Substitutions in a nanobody against a peptidase M16 domain protein

The target is a peptidase M16 N-terminal domain-containing protein from Rhodobacterales: MSLNQTTLPNGFRIVTEHMEGLASSAIGVWVNAGARHETPQQNGIAHFLEHMAFKGTATRSSLQIAEAIEDVGGYINAYTSREVTAYYARVLENDVALGLDVIADILRNPVLDPSEVEVERGVILQEIGQALDTPDDVIFDWLQEQAYPDQPIGRTILGPSERVSAFSRDDLKLFIADHYGPEQMILSAAGAVDHDKIVKLAETLFGDMPSKKLYQVDSARFGGGEFRQVKKLYRSNLRLRFGRRHVLTAVPRDPRKPRPLLHDFRPSRRLC

The starting nanobody, numbered sequentially rather than by an antibody scheme: EVQLVESGGGLVQAGGSLRLSCVASGITISNNPMAWYRQPPGNERDWVATIRNGQLKYADSVKGRFTVSRDNAKNTLYLQMNSLEPEDTATYYCWDLYSDIWGQGTLVTVSS

Backbone model:
């Protein structure tokens, strides 16, 4: 087993671990942008953006995003934490290029359709309502805010309802412009992977992202911790049931019906 | 069998034009991300152009002179090369991102 690392000229990083005897690969991109990177006015926007990344790109509808991975027997999901937003997939070895192409598409080319923004706003507001009805979660969020008042690390992931109610498409675009730079990204892959092939794919898919030059991504935890999360997701994906994802929809939405909230509400928020 | 076959290379004088073709067999390349690379004699392989998701991107050294296109009905990727310079002398390869297959290359020699 070997750990391999490469940094592209624009600062985009690639970390891989080949695991002998596997036919599948866990792949993903970790963005150093989470709740702690939000201003108070932006609180909840990183999580809102995670929802919106799956709601269509310039070239794929939300259904086509899900079908691209599901049609090859794969799995795609995301989560937002205080430190990162992660977009990841599990695919067979021969589908790694497709999986990375889809992840690149949702990261770089989201349409942020205004009607889908309104639909997902409703979903997230119901998510917030469900969290408020769960006393242990409310107490934990309150303790975080009291421990770190007015500091980035003390912000909740979901954000307050009044901020979520107000986010516009332009607010989402600004957050992408500020926080989705190549220096803030790590592509991590484990299992049936070849480092040189992954580097070539990353050069094609992410290599033309403009560098922010002075951005500093200097945490060893950001690099090493995200790679361990990919390995954990690989092991978890062996046991996860397919289709259990609140931030990815494979089903076209009827705009007159609210999304089901309850059974997708909690997996990505507290116990990562 | 799955393969990409480049053709259309040859000897051309500076300022001339060539059109390279990359014909795919055994796979359908419609809507696939694809690229052209070139390897100058004695040098490493360099990126030339990419077609992906309806977007066309070019290396700075070829912008305005080279054009990539695709004919899905013929399962063929093209590189139109105009205003050729001696520095464009290289073996040109096409690459399909999804299959990770390279062609065998076609040699372009630009004489002064």
């Amino acid at each position: 087993m070997s750990l391999n690392q490469t940094t592209l000229p624009n600062g985009f990083r690639i970390v891989t671990e080949h695991m002998e005897g596997l036919a599948s690969s866990a792949i993903g991109v970790w963005v150093n942008a989470g709740a702690r990177h939000e201003t108070p006015q932006q609180n909840g926007i990183a999580h809102f953006l995670e929802h919106m990344a799956f709601k269509g790109t310039a070239t794929r509808s939300s259904l086509q995003i899900a079908e691209a991975i599901e049609d090859v027997g794969g799995y795609i999901n995301a989560y937002t934490s205080r430190e990162v937003t992660a977009y990841y997939a599990r695919v067979l070895e021969n589908d790694v290029a497709l999986g990375l192409d889809v992840i690149a598409d949702i990261l770089r080319n989201p349409v942020l359709d205004p009607s889908e923004v309104e639909v997902e706003r409703g979903v997230i507001l119901q998510e917030i309502g469900q969290a408020l009805d769960t006393p242990d979660d409310v107490i934990f969020d309150w303790l975080q805010e009291q421990a770190y008042p007015d500091q980035p690390i003390g912000r909740t992931i979901l954000g307050p309802s009044e901020r979520v109610s107000a986010f516009s498409r332009d607010d989402l675009k600004l957050f992408i412009a500020d926080h989705y730079g190549p220096e803030q990204m790590i592509l991590s892959a484990a299992g049936a992977v070849d480092h040189d092939k992954i580097v070539k794919l990353a050069e094609t898919l992410f290599g033309d992202m403009p560098s922010k030059k002075l951005y500093q991504v200097d945490s060893a935890r950001f690099g090493g911790g995200e790679f361990r999360q990919v390995k954990k997701l690989y092991r978890s994906n062996l046991r996860l049931r397919f289709g259990r994802r609140h931030v990815l929809t494979a089903v076209p939405r009827d705009p007159r019906k609210p999304r089901p909230l309850l059974h997708d509400f909690r997996p990505s928020r507290r116990l990562c | 069998e799955v393969q990409l076959v480049e053709s259309g290379g040859g000897l051309v004088q500076a300022g001339g034009s060539l059109r390279l073709s990359c014909v795919a067999s055994g796979i359908t390349i419609s809507n696939n991300p694809m690229a052209w690379y070139r390897q100058p004699p004695g040098n490493e392989r360099d990126w030339v152009a990419t077609i992906r998701n309806g977007q066309l991107k070019y290396a700075d050294s070829v912008k305005g002179r080279f054009t990539v296109s695709r004919d899905n009905a013929k399962n063929t990727l093209y590189l139109q090369m105009n205003s050729l310079e001696p520095e464009d002398t290289a073996t040109y390869y096409c690459w399909d991102l999804y299959s990770d297959i390279w062609g065998q290359g076609t040699l372009v020699t630009v004489s002064s």

Every structure and outcome here is a prediction, and none comes from a binding measurement.

Mutant 1. Owing to N to R at position 53 and Y to K at position 98, the modelled complex weakens greatly relative to the template, the best design so far. In CDR2, N53 rests against target T59. In CDR3, Y98 lies over target A97, L98 and D101 and hydrogen bonds to R60 and D101. The mutant finds no reliable pose. Lysine removes a ring and may be repelled by target R60, though either substitution could be responsible.

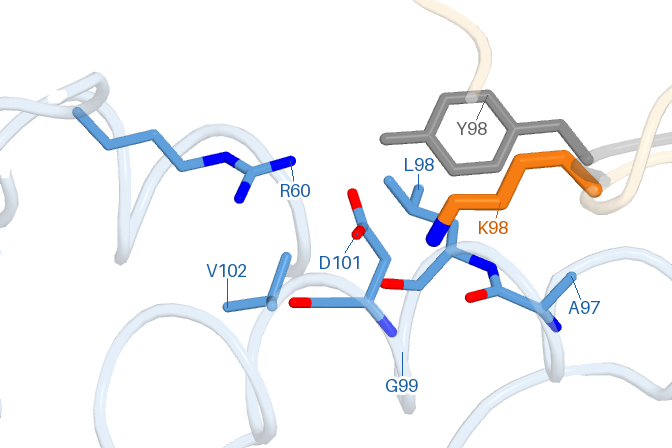
Y to K at position 98, overlaid on the template's pose near target R60, L98 and D101, with the old side chain gray, the new one orange and target residues blue. These views use one predicted model apiece and draw its polar contacts as dashes; the discussion ignores those that don't recur across predictions.

Mutant 2. Introduced into the template, L to V at position 97 and D to K at position 100 produce a large loss in predicted binding. In CDR3, L97 nestles among the target's helical A97, L201, T204 and L205, while D100 forms a salt bridge with target K197. No dependable complex emerges. Valine may be too short for that patch, and lysine would turn an attraction into a repulsion.

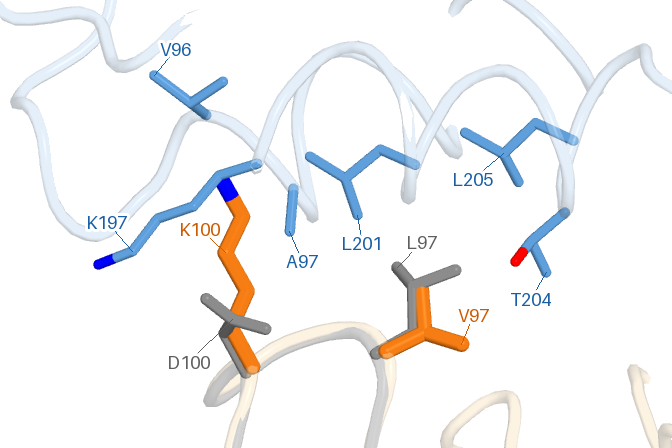
L to V at position 97 and D to K at position 100, overlaid on the template's pose near target K197, L201 and L205.

Mutant 3. Y to F at position 98 on the binder: predicted binding is sharply down against the template. Phenylalanine keeps the ring but lacks the hydroxyl that reaches target R60 and D101. This template may depend on those hydrogen bonds, but with no clear pose for the mutant, that remains an inference about this background only.

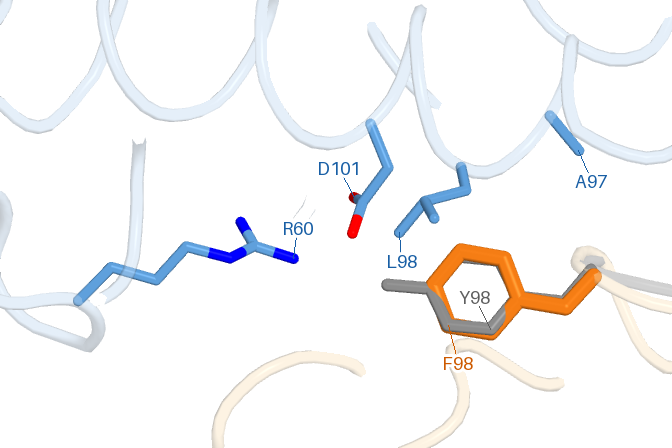
Y to F at position 98, overlaid on the template's pose near target R60, A97, L98 and D101.

Mutant 4. It seems from the prediction that the variant with L to V at position 97 and Y to H at position 98 binds much less strongly than the template. Its placement is uncertain. Both side chains shrink and histidine is more polar, so the pair probably covers target A97, L98, L201 and L205 less well.

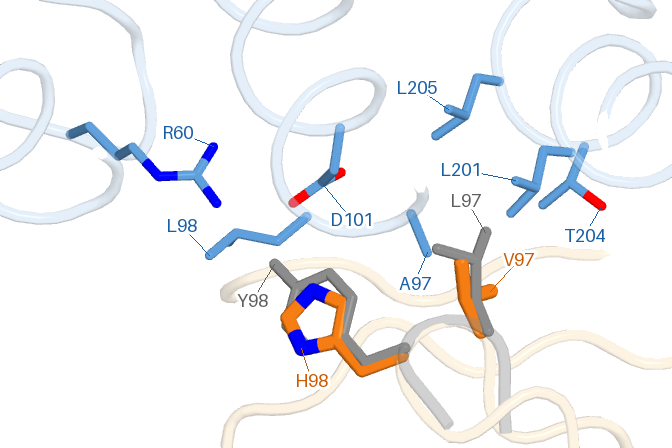
L to V at position 97 and Y to H at position 98, with target A97, L98, D101 and L201.

Mutant 5. Owing to T to H at position 50, the predicted complex weakens. T50, in CDR2, only grazes target T204, so little contact is at stake, yet the mutant cannot be placed with confidence. A rigid ring may fit badly here, but the contacts do not settle the cause.

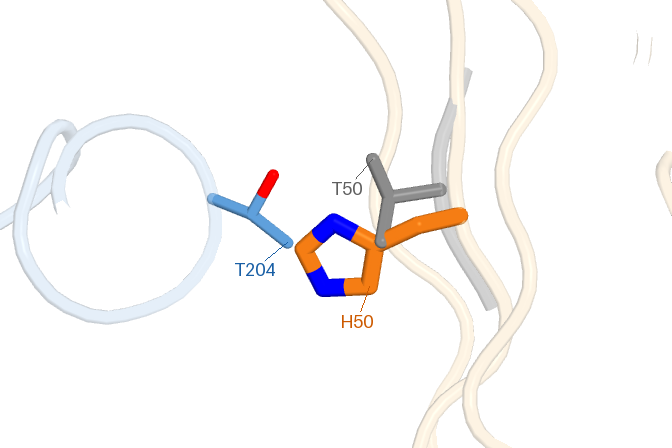
T to H at position 50, with target T204.

Mutant 6. Introduced into the template, P to V at position 33 and K to R at position 57 produce a loss in computed binding. P33, in CDR1, just brushes target D101. K57, in CDR2, forms a salt bridge with target D208 but sits near the like-charged R108. Arginine keeps that charge, and valine may loosen the backbone. With no trustworthy pose, the loss is unexplained.

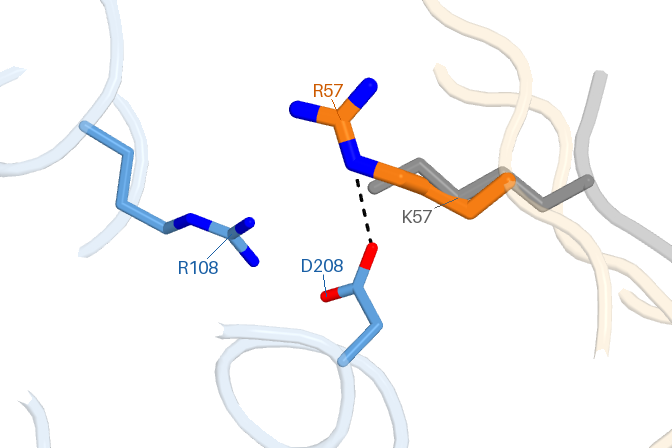
K to R at position 57, with target R108 and D208.

Mutant 7. L to Y at position 97 on the binder: predicted binding is up, and this becomes the template. Tyrosine keeps leucine's contacts with target A97, L201, T204 and L205, extends to D101, and hydrogen bonds to the backbone of A97 and D101. A nonpolar body with a polar tip appears to suit this site. Elsewhere, binder D100 gains a salt bridge with target K200, and binder Y98 gives up its hydrogen bond to target R60.

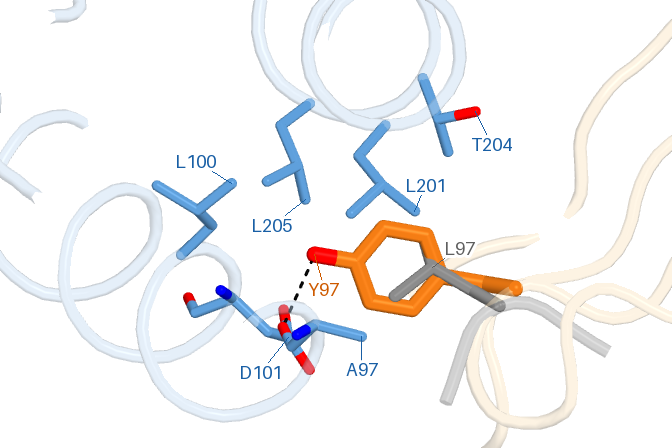
L to Y at position 97, with target A97, D101, L201, T204 and L205.

Mutant 8. The variant with R to Y at position 52 and Y to R at position 97 is predicted to bind far less strongly than the template. R52, in CDR2, forms a salt bridge with target D101, hydrogen bonds to its backbone and leans on L205. The mutant has no settled pose. It probably suffers from losing that charge pair, from placing a charge against target L201 and L205, or both.

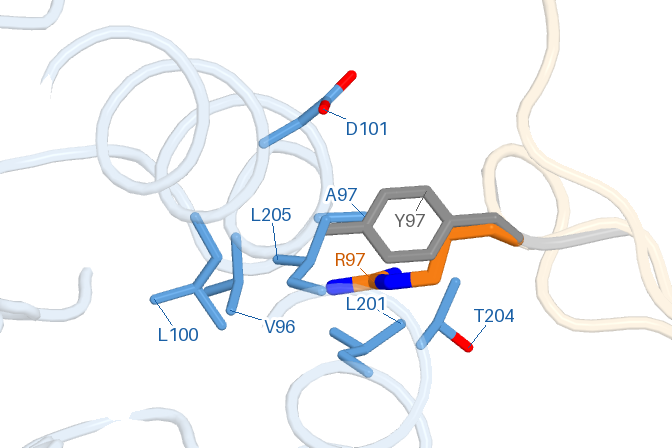
Y to R at position 97, overlaid on the template's pose near target A97, D101, L201 and L205.

Mutant 9. Owing to N to S at position 53 and Y to Q at position 98, the modelled complex weakens greatly, and its geometry is unresolved. Serine has less reach toward target T59. Glutamine can still hydrogen bond, but it offers no flat face to target A97 and L98, which may be the greater cost.

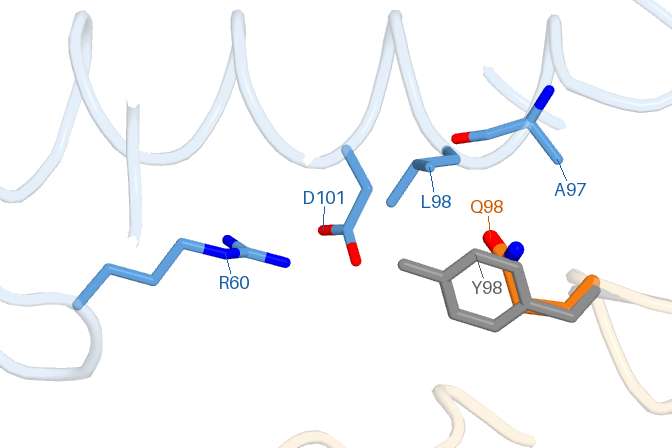
Y to Q at position 98, overlaid on the template's pose near target A97, L98 and D101.

Mutant 10. Introduced into the template, P to D at position 33 and R to P at position 52 produce a steep loss in predicted binding. P33 lightly touches target D101 and T204, so aspartate would bring an acid near an acid just as R52's compensating charge disappears. Proline may also distort CDR2. No reliable pose is available to separate these possibilities.

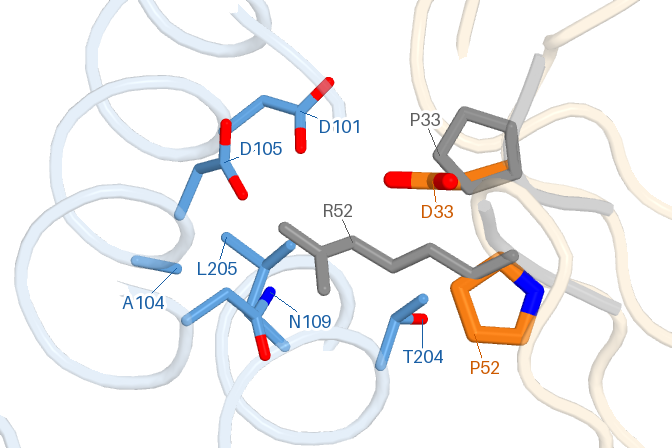
P to D at position 33 and R to P at position 52, overlaid on the template's pose near target D101, D105 and L205.

Mutant 11. K to R at position 57 and Y to N at position 98 on the binder: predicted binding is far down, with no convincing placement. Arginine could in principle keep the salt bridge with target D208. Asparagine is too small to replace the ring over target A97 and L98, making it the likelier cause, although neither substitution is tested alone.

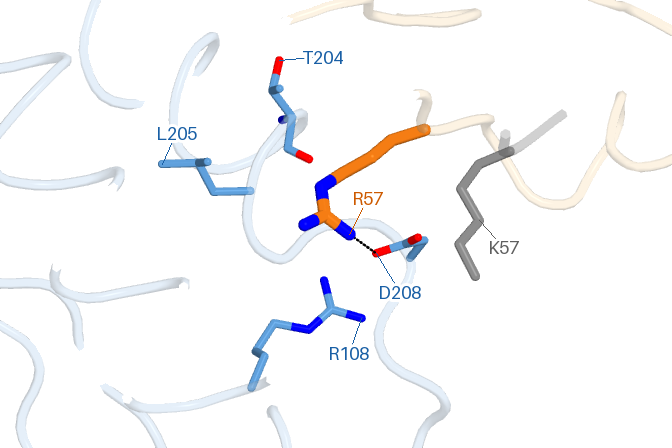
K to R at position 57, with target R108, T204 and D208.

Mutant 12. It seems from the modelling that the variant with T to R at position 50 and K to A at position 57 binds much more strongly than the template, which it replaces. Where threonine hardly reached target T204, R50 lies against it, hydrogen bonds to its backbone and forms a salt bridge with target D208. A57 still touches D208 but surrenders the charge pairing. The bridge thus moves to a side chain that seems better anchored, despite nearby target R108 and the loss of binder W95's contact with T204. The gain belongs to the pair.

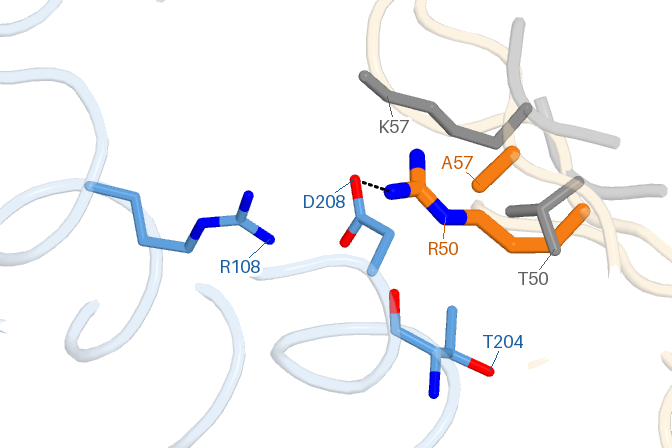
T to R at position 50 and K to A at position 57, with target R108, T204 and D208.

Mutant 13. Owing to Y to P at position 98 and D to E at position 100, the predicted complex weakens severely and has no clear pose. In the template, D100 touches target K197 and pairs with K200, and glutamate preserves the charge. Proline removes the aromatic ring and constrains the CDR3 backbone, so it is the more plausible culprit.

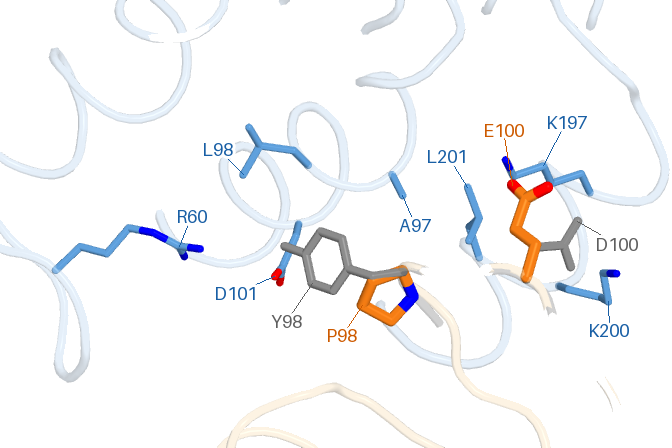
Y to P at position 98 and D to E at position 100, overlaid on the template's pose near target L98, D101, K197 and K200.

Mutant 14. Introduced into the template, W to P at position 95 produces a large loss in expected binding. W95, at the base of CDR3, spreads over target K200 and L201. The mutant cannot be reliably positioned. Proline lacks that broad surface and may also disturb the strand leading into the loop.

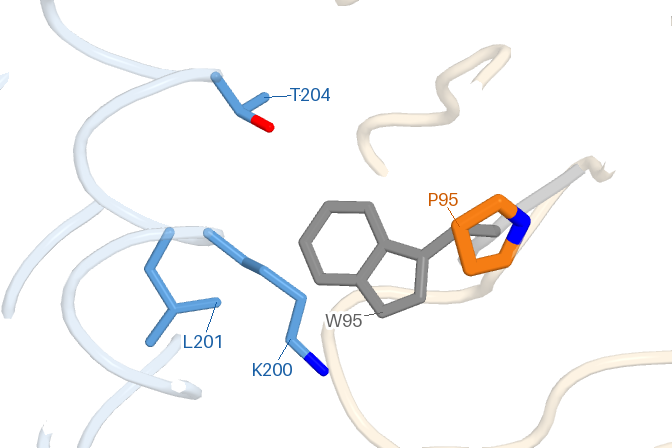
W to P at position 95, overlaid on the template's pose near target K200, L201 and T204.

Mutant 15. Y to L at position 97 and Y to F at position 98 on the binder: predicted binding is up, and both are carried forward. L97 keeps target L201, T204 and L205 but lets go of A97 and D101. F98 still covers target A97, L98 and D101, without a hydrogen bond. Framework Y37 now meets target K200 and hydrogen bonds to its backbone and to T204. Binder R52 loses its contacts with target L205 and the D101 backbone, and binder D100 its bridge to K200.

This design differs from mutant 3 only by R50 and A57, so their grip plausibly makes the hydroxyl at position 98 dispensable. A substitution's value can depend on its background.

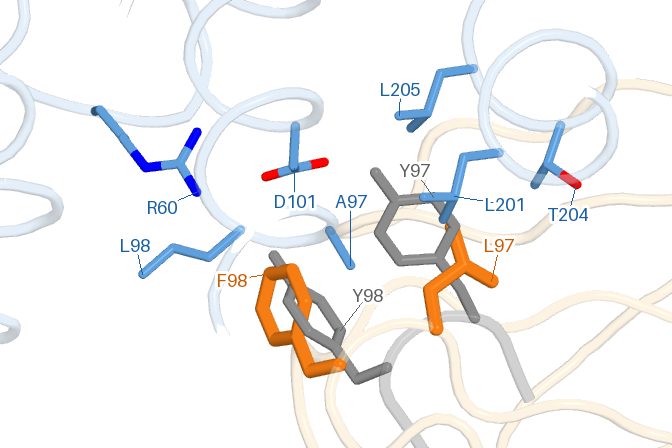
Y to L at position 97 and Y to F at position 98, with target A97, L98, D101, L201 and L205.

Mutant 16. The variant with R to K at position 50 and D to W at position 100 is predicted to bind much less strongly than the template. Lysine keeps the charge but may not engage target T204 and D208 together as arginine does. Tryptophan cannot keep the salt bridge that D100 now makes with target K197. The pose is uncertain, and either change could account for the loss.

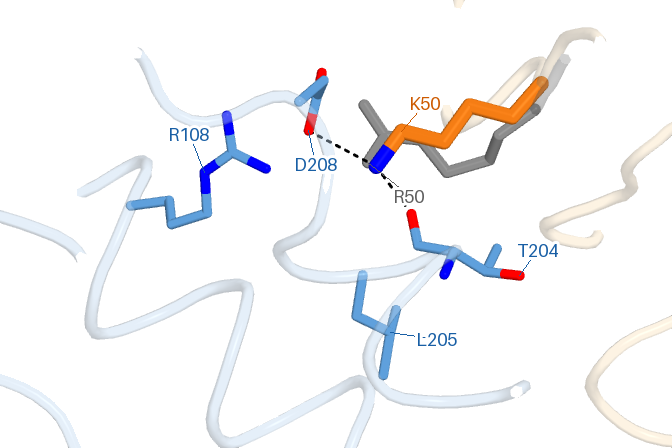
R to K at position 50, with target R108, T204 and D208.

Mutant 17. Owing to R to Q at position 52 and L to Y at position 97, the modelled complex weakens greatly and lacks a dependable pose. In this template, R52 forms salt bridges with target D101 and D105 and hydrogen bonds to T59, despite nearby R60. Neutral glutamine cannot supply those bridges. Since Y97 helped earlier, the lost charge is the likelier cause, though tyrosine might fit less well beside F98.

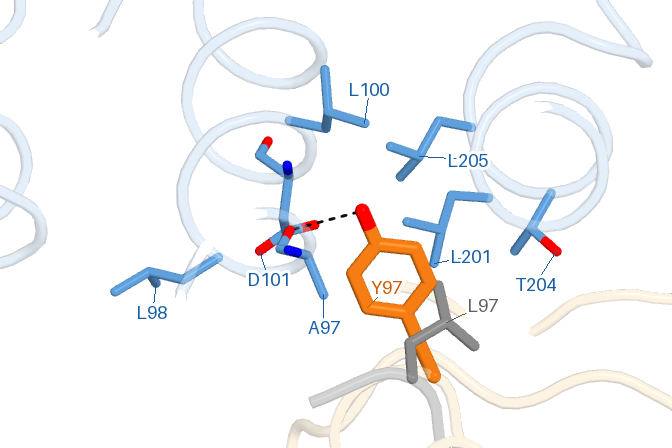
L to Y at position 97, with target A97, D101, L201 and L205.

The best design is mutant 15, with a confidently modelled interface and predicted binding far stronger than at the start. Its net substitutions are T to R at position 50, K to A at position 57 and Y to F at position 98: EVQLVESGGGLVQAGGSLRLSCVASGITISNNPMAWYRQPPGNERDWVARIRNGQLAYADSVKGRFTVSRDNAKNTLYLQMNSLEPEDTATYYCWDLFSDIWGQGTLVTVSS

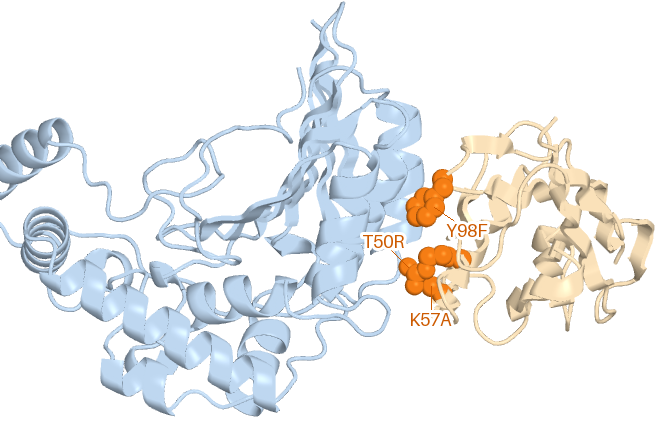
The whole final complex, with the target pale blue, the binder pale orange and side chains that differ from the start as orange spheres.

For this target, the predictions favor a binder that covers a helical surface with large nonpolar side chains and pairs with the charges around it. Binder position 95 suits tryptophan over target K200 and L201. Position 97 suits leucine or tyrosine against target L201, T204 and L205. Position 98 needs an aromatic ring over target A97 and L98, with phenylalanine succeeding only alongside R50 and A57.

Around that core, the predictions favor binder R52 facing target D101 and D105, R50 reaching D208 with a small residue at position 57, and D100 facing K197. Framework Y37, W47 and W102 add support around target K200 and T204. They disfavor proline at position 95 and histidine at position 50. They also argue against removing the charge at position 52, reversing or removing it at position 100, and placing small or charged residues at positions 97 and 98, although that evidence comes from paired substitutions.